# Minibinder substitutions against a bacterial DUF4258 domain-containing protein

The target was a DUF4258 domain-containing protein from bacteria.

Target sequence: MVSYVNSPKVRFSRHAIQRMFERSIPSSVVAQVARNGAIIEDYPNDAPSPSRLQLGWNGGYPLHVVVAQDPDGSLTVITTYIPELDRWEGNYRRRKKK

Starting binder sequence: MKVEYDGNLRVKRDGNRLEIEFRVEDDFKVVIFYKNGKPSPLVIERDGEVFEAQLKSYDPDRVSLEVEDLSEEDMELAKEGAREILRVIREQ

Computed backbone of the complex, before any changes:
Amino acid sequence: MVSYVNSPKVRFSRHAIQRMFERSIPSSVVAQVARNGAIIEDYPNDAPSPSRLQLGWNGGYPLHVVVAQDPDGSLTVITTYIPELDRWEGNYRRRKKK
Amino acid sequence: MKVEYDGNLRVKRDGNRLEIEFRVEDDFKVVIFYKNGKPSPLVIERDGEVFEAQLKSYDPDRVSLEVEDLSEEDMELAKEGAREILRVIREQ
Repeated sequence: MVSYVNSPKVRFSRHAIQRMFERSIPSSVVAQVARNGAIIEDYPNDAPSPSRLQLGWNGGYPLHVVVAQDPDGSLTVITTYIPELDRWEGNYRRRKKK
Repeated sequence: MKVEYDGNLRVKRDGNRLEIEFRVEDDFKVVIFYKNGKPSPLVIERDGEVFEAQLKSYDPDRVSLEVEDLSEEDMELAKEGAREILRVIREQ
């Protein structure tokens, strides 16, 4: 038997859980963005695992999720936040110049 | 911010936020966060691996946890940690 993950398991770092709780961001939405969000920045040299910044949506509101790809095929959410327009362009994909 | 230690427990208070951590050695932790009197899910850490648990009861005498993929041994430690955390909260 070969078992594989069609929808990778999403884990949350302690920091991510604290941030989701403090900011009232549902963990189901964060997990959906971690699995299916648009990759807007790539951090291939992150330790202990490569990570990426992904964009998704909580209803009509943007959400950024930093997610690491674990060796076992799982995803770990490192942090999450609601991107602000004073730091991000209106599509939330590119940082504003200072 | 106030930080108190009592054996395996650390209580950290910062305004409307409370963090209570139960620790066994350096490799097992149970943590809960409060904001404005409302609790987070229970966070369980084993050797850096993090598990999110739902407390089904906030009565320290009736601890029940819902969590995926936690070993039977760590489930028992997590219940002990949750019990001690809930006792601290009740005494607040």

All structures and binding effects described here were predicted by computation, and none was measured.

Trial 1. The binder substitutions V31E and V43S were predicted to destabilize the complex greatly, so the starting design remained the parent sequence. Both valines sat on strands and had packed against target R14, with V43 also meeting target I17. The variant could not be placed reliably on the target. Losing nonpolar surface may have cost more than a glutamate near the arginine could repay, although neither substitution was tested alone.

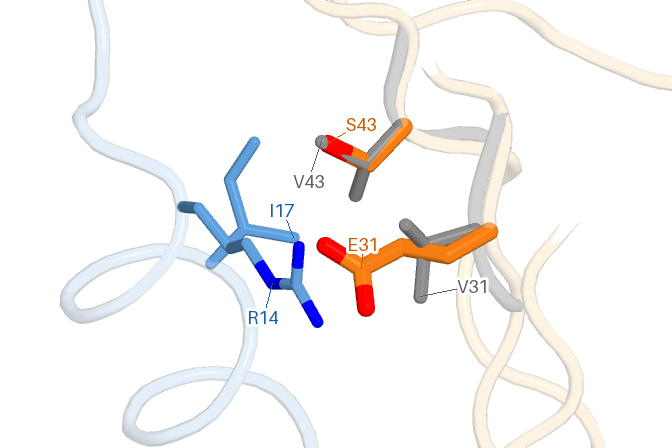
V31E and V43S overlaid on the parent pose near target R14 and I17, with old side chains in gray, new ones in orange and target residues in blue. The close-ups each come from a single predicted structure, whose polar contacts are dashed; the text goes by what most predictions agree on, which may be fewer bonds.

Trial 2. With R10E and K38Y, predicted affinity was essentially unchanged, and the parent sequence stayed. Binder R10, on strand 2, had held a positive charge close to target R14. Glutamate removed that like-charge pairing but formed no lasting contact of its own. At binder loop position 38, tyrosine only grazed target F21, as lysine had.

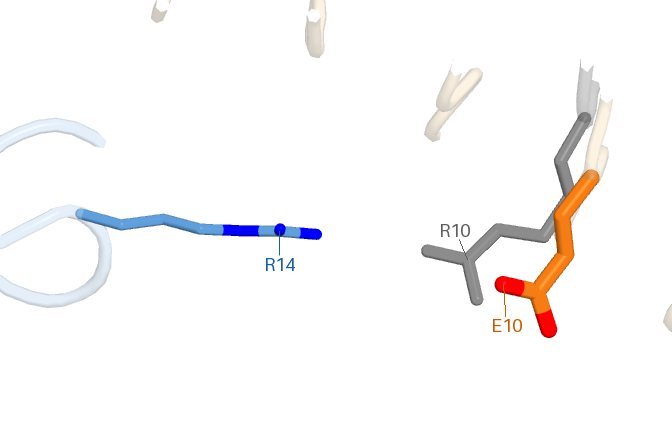
Binder R10E, shown with target R14.

Trial 3. R10Q and V50Q had a strongly negative predicted effect and were discarded. Binder R10 had been near target R14, while V50, on strand 6, had lightly touched target F12, S13, R14 and I17. No dependable binding mode emerged. Since position 10 had tolerated replacement in trial 2, suspicion fell more on the polar glutamine at position 50, beside a partly hydrophobic patch.

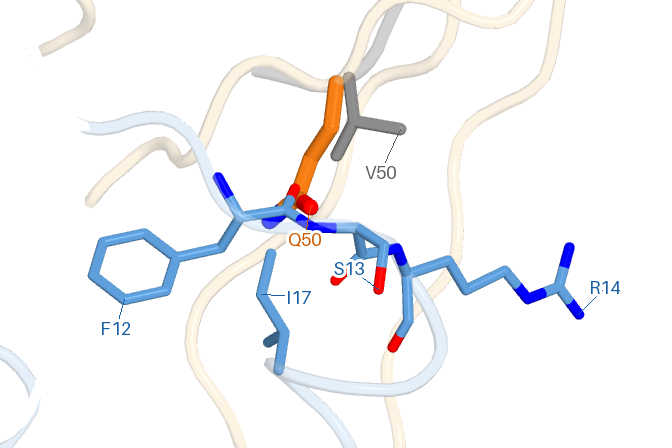
Binder V50Q overlaid on the parent pose, with target F12, S13, R14 and I17.

Trial 4. K38R and P39Y were predicted to stabilize the complex, and both entered the parent sequence. The original loop residues had only brushed target F21. Binder R38 now lay against F21 and hydrogen-bonded to its backbone and to target S24, while binder K35 lost its hydrogen bond to the backbone of target E22. Y39 stayed peripheral. Arginine's flat guanidinium group can both cover a ring and donate hydrogen bonds, a plausible source of the gain, though the substitutions were not separated.

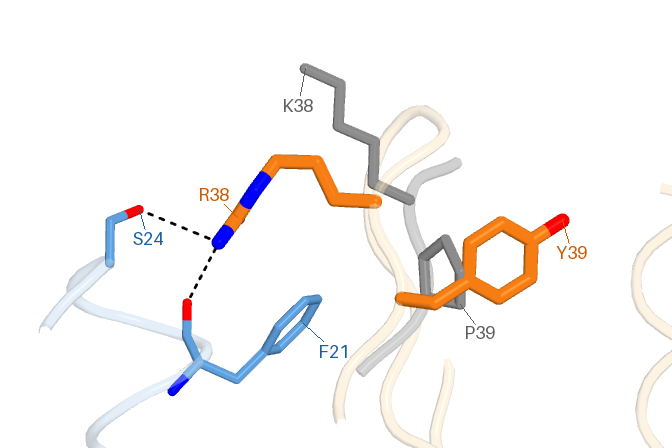
Binder K38R and P39Y, shown with target F21 and S24.

Trial 5. After S40V and E45D, predicted affinity fell sharply, and neither was kept. Binder S40, in a loop, had rested against target F21, and E45, on strand 5, had formed a salt bridge with target R14. The variant's position on the target was uncertain. Aspartate retains the charge with less reach, and branched valine may have crowded the ring, so either could have been responsible.

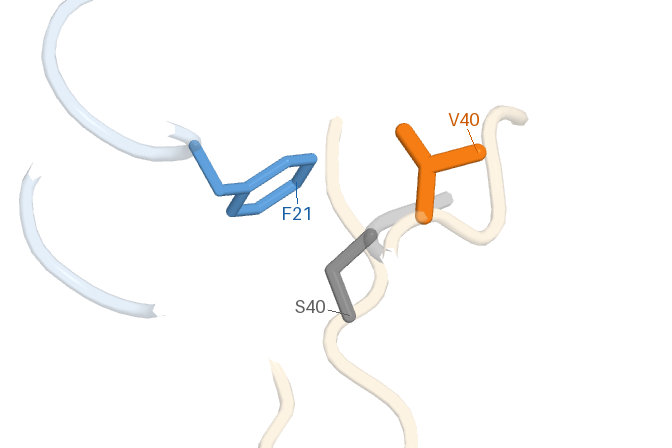
Binder S40V, shown with target F21.

Trial 6. The variant carrying K29W and F33S was far inferior by the score and was dropped. On strand 4, binder K29 had been close to the like-charged target R14, and F33 had packed against target Q18 and F21. Modelling gave no trustworthy complex. Serine probably left the aromatic patch uncovered, and a bulky tryptophan may have been hard to accommodate despite removing a positive charge.

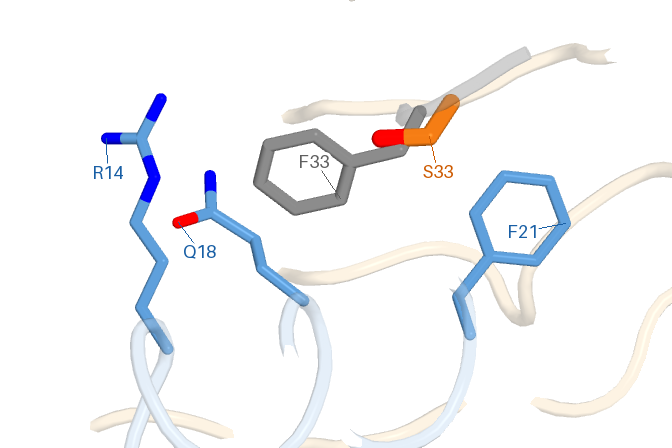
Binder F33S, shown with target R14, Q18 and F21.

Trial 7. For R38H with V43F, the predicted effect was strongly negative, leaving the parent sequence in place. Binder R38 had hydrogen-bonded to target F21 and S24, and V43 had fitted against target R14 and I17. New contacts could not be assigned with confidence. Histidine may have been too short to reproduce the arginine's bonds, or phenylalanine too large for the valine's space.

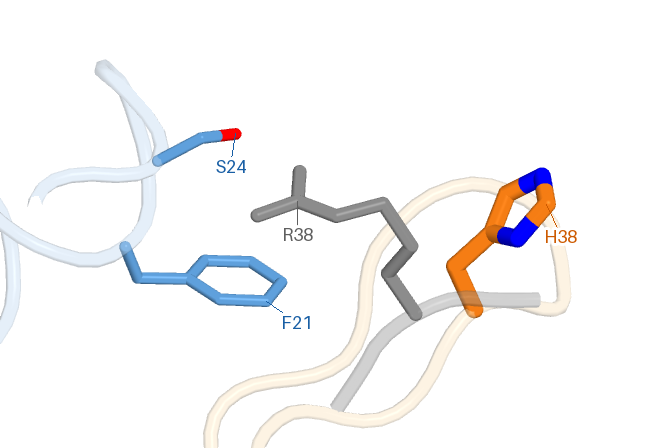
Binder R38H, shown with target F21 and S24.

Trial 8. V50I and E68Y were predicted to destabilize the complex and were not retained. Isoleucine at binder position 50 skimmed target F12, R14 and I17 just as valine had. In a binder loop, Y68 packed against target K9, where E68 had made no persistent contact. These contacts did not explain the decline, although losing a negative charge near the lysine may have mattered.

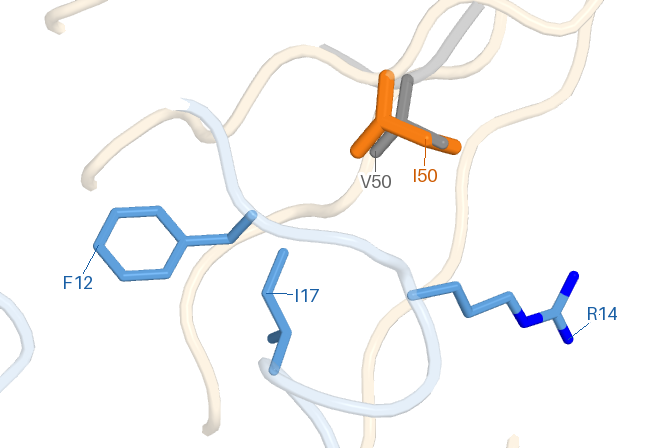
Binder V50I, shown with target F12, R14 and I17.

Trial 9. With E19D and E21D, predicted affinity fell, and the glutamates were kept. Both had reached from strand 3 to form salt bridges with target R14. Binder D19 merely grazed target Q18, and D21 had no stable partner. Binder F33 gained packing against R14, and binder R10 was no longer close to it, but this did not compensate. Because charge was conserved, the result suggested that side-chain length mattered at one or both positions.

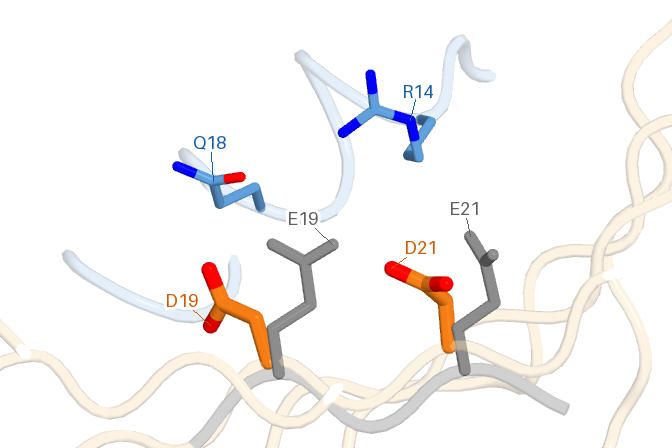
Binder E19D and E21D, shown with target R14 and Q18.

Trial 10. F33L together with S40Q was predicted to destabilize the complex severely, and the pair was set aside. Both original residues had contacted target F21, and F33 had also met target Q18. The variant found no well-defined placement. Leucine is hydrophobic but lacks a flat aromatic face, and glutamine needs more room than serine, so the fit around F21 may have suffered at either position.

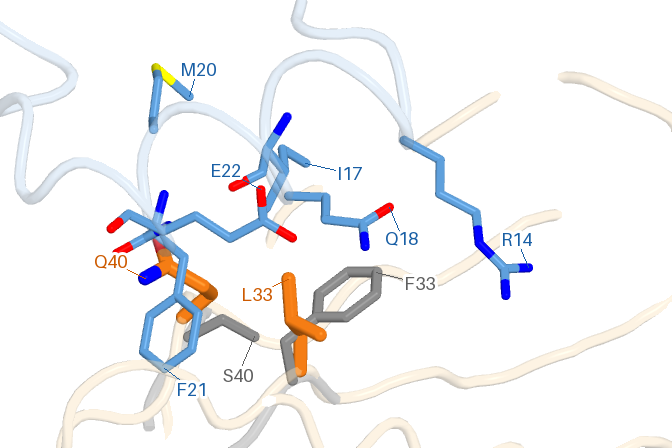
Binder F33L and S40Q overlaid on the parent pose, with target R14, I17, Q18, M20, F21 and E22.

Trial 11. R17K and P41W gave a design that was far inferior by the score and was not carried forward. Binder R17, on strand 3, had formed a salt bridge with target E22, and binder P41 had packed against target I17. The new arrangement was too uncertain to interpret. Lysine preserved the charge, making the exchange of a compact, rigid loop proline for tryptophan the more drastic change, though not a proven cause.

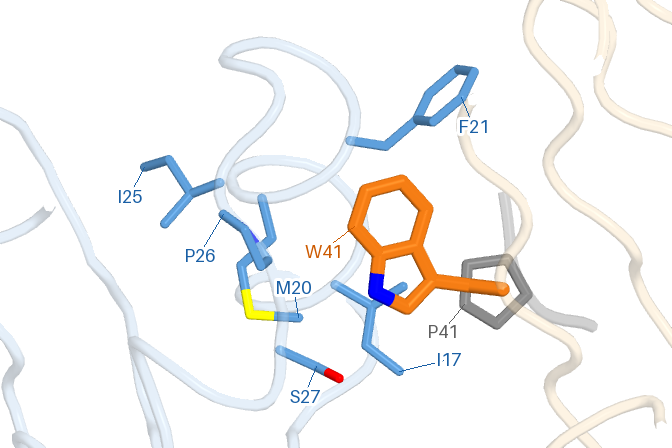
Binder P41W, shown with target I17, M20, F21, I25, P26 and S27.

Trial 12. The predicted effect of R17L and E45V was large and negative, and the parent sequence stood. Binder R17 and E45 had paired with target E22 and R14, respectively. Neither hydrophobic replacement could form a salt bridge, and no reliable complex was obtained. The loss of polar partners for these charged target residues was a likely explanation.

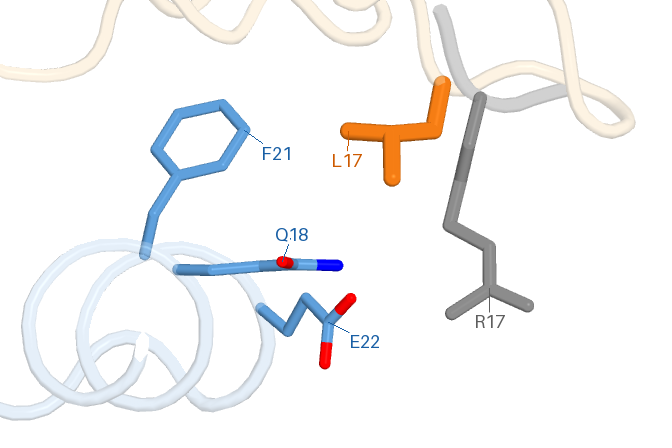
Binder R17L, shown with target Q18, F21 and E22.

Trial 13. When F33W and P41V were introduced, predicted affinity fell steeply, and both were rejected. Binder F33 had covered target Q18 and F21, and P41 had lain against target I17. The variant had no convincing orientation on the target. Keeping these positions aromatic and nonpolar was not enough, perhaps because the larger ring did not fit or the loop depended on proline for its shape.

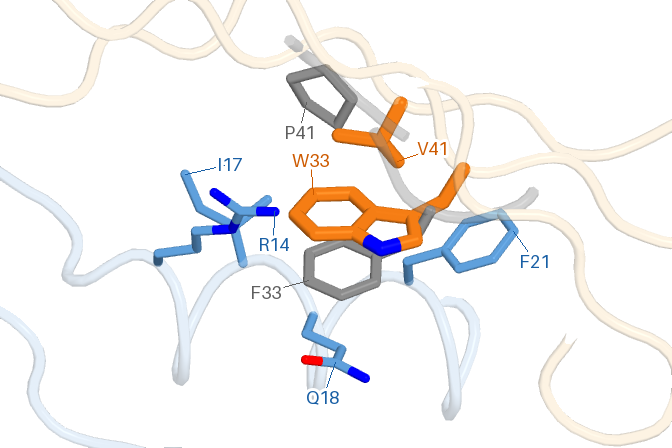
Binder F33W and P41V, shown with target R14, I17, Q18 and F21.

Trial 14. S57N and I85V had a positive predicted effect, and the variant became the parent sequence. Binder position 57 lay in a loop and position 85 in the helix, and neither made sustained contact with the target before or after. The contacts therefore did not explain the gain. An indirect effect on the binder's own fold was possible.

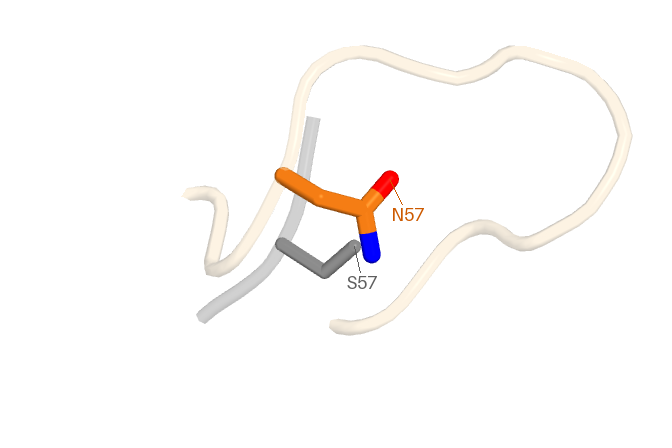
Binder S57N, with no target residue near enough to be drawn.

Trial 15. E49Q and V50Q, both on strand 6, were predicted to destabilize the complex greatly and were discarded. Binder position 49 did not engage the target in either form. Q50 replaced the valine's glancing contacts with packing against target S13 and R14 and a hydrogen bond to the R14 backbone. Those additions may not have repaid the cost of removing water from a polar amide, consistent with trial 3, although the lost charge at position 49 could also have contributed.

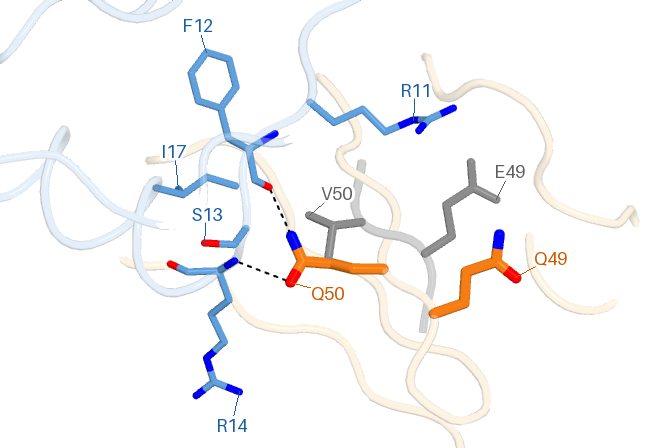
Binder E49Q and V50Q, shown with target R11, F12, S13, R14 and I17.

Trial 16. Combining K29E with S40F made the design far inferior by the score, so the parent sequence was unchanged. Reversing the charge of binder K29 might have been expected to suit nearby target R14, but the variant could not be positioned with any certainty. Binder S40 had sat against target F21, where phenylalanine may have been too bulky. That reading also fitted the larger replacements for serine in trials 5 and 10.

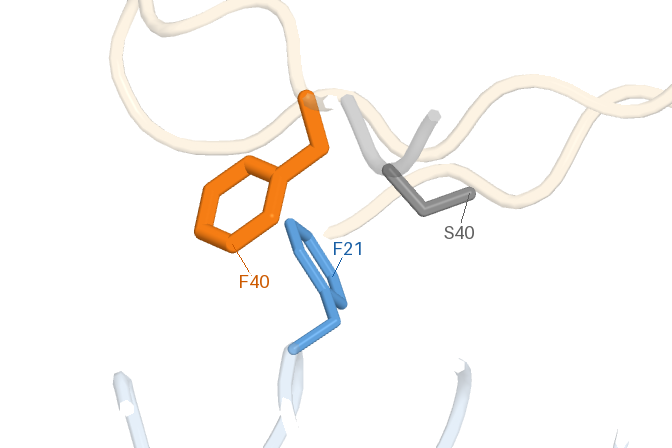
Binder S40F, shown with target F21.

Trial 17. E19I and E45N brought a large fall in predicted affinity and were not adopted. Both binder glutamates had formed salt bridges with target R14, and the variant yielded no credible binding geometry. Isoleucine has no polar group and asparagine is short and neutral, so the pair probably removed too much of the acidic surface around the arginine.

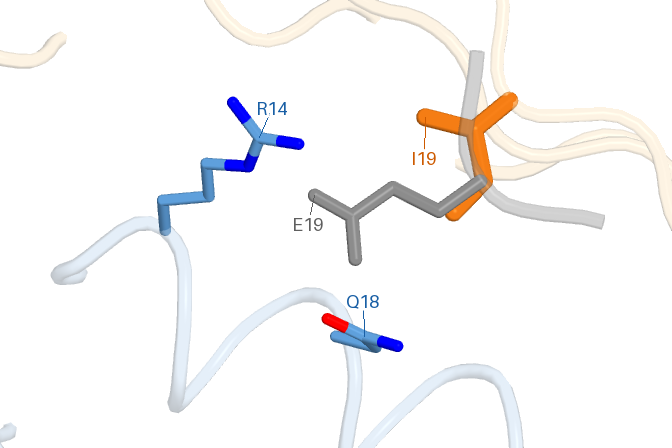
Binder E19I, shown with target R14 and Q18.

Trial 18. For E45Q and E49F, the predicted effect was about neutral, and the parent sequence was retained. Binder Q45 made a hydrogen bond to target R14 in place of the salt bridge, while position 49 still had no regular contact. Elsewhere, binder E68 gained a salt bridge with target K9. Glutamine matches glutamate in length, suggesting that reach and polarity mattered more than charge at position 45, though the new bridge may have offset a loss.

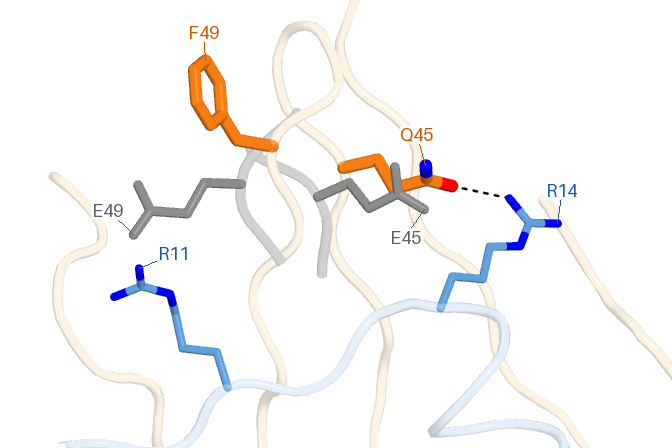
Binder E45Q and E49F, shown with target R11 and R14.

Trial 19. With E4R and E52M, predicted affinity rose, and both were carried forward. Binder position 4, on strand 1, had no consistent target contact before or after. On strand 6, E52 had packed against target I17, and M52 kept that contact while also reaching target F12. A flexible, nonpolar methionine plausibly suited this hydrophobic patch better than a carboxylate, although a contribution from E4R could not be excluded.

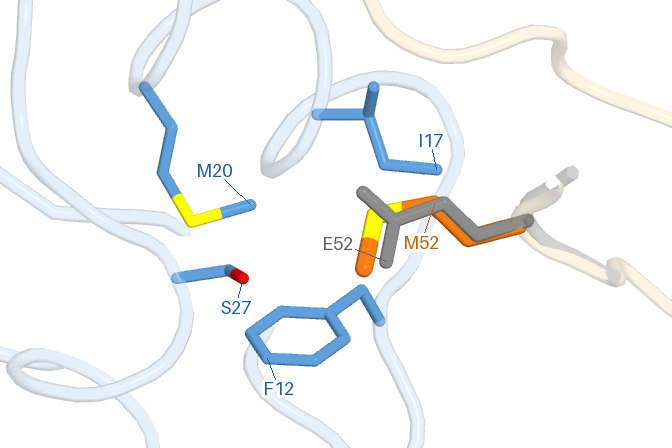
Binder E52M, shown with target F12, I17, M20 and S27.

The best design overall came from trial 19 and carried E4R, K38R, P39Y, E52M, S57N and I85V. It was far superior to the starting design by the score, and its interface was predicted with confidence.

Final binder sequence: MKVRYDGNLRVKRDGNRLEIEFRVEDDFKVVIFYKNGRYSPLVIERDGEVFMAQLKNYDPDRVSLEVEDLSEEDMELAKEGAREVLRVIREQ

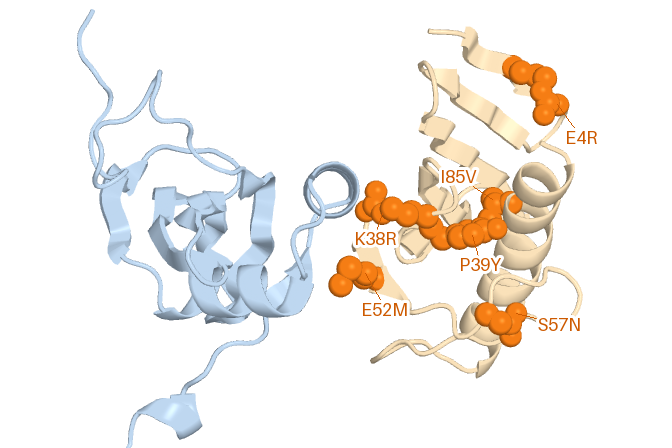
The whole final complex, with the target in pale blue, the binder in pale orange and side chains that differ from the start as orange spheres.

The predictions favored a binder that surrounded target R14 with long acidic side chains and compact nonpolar ones. Binder E19, E21 and E45 supplied the salt bridges, while V31 and V43 supplied the packing. Glutamine appeared tolerable at position 45. Binder R10 and K29 remained near R14 despite their like charge, and no variant replacing them improved the prediction. Binder D69 paired with target K9, whereas the starting bridge from binder R17 to target E22 was not among the final contacts.

Around target F21, the predictions favored phenylalanine at binder position 33, a small serine at 40, packing from K35, and an arginine at 38 that could also hydrogen-bond to the F21 backbone and target S24. Near target F12 and I17, they favored nonpolar residues of modest bulk: methionine at 52, valine at 43 and 50, and the original proline at 41.

The predictions argued against shortening the glutamates facing target R14 or making them hydrophobic, and against replacing binder F33, P41 or V43, enlarging S40, or placing glutamine at 50. Added contacts alone did not ensure higher predicted affinity. Because every trial changed two residues, these preferences were inferences from paired substitutions, best supported where the same pattern recurred with different partners.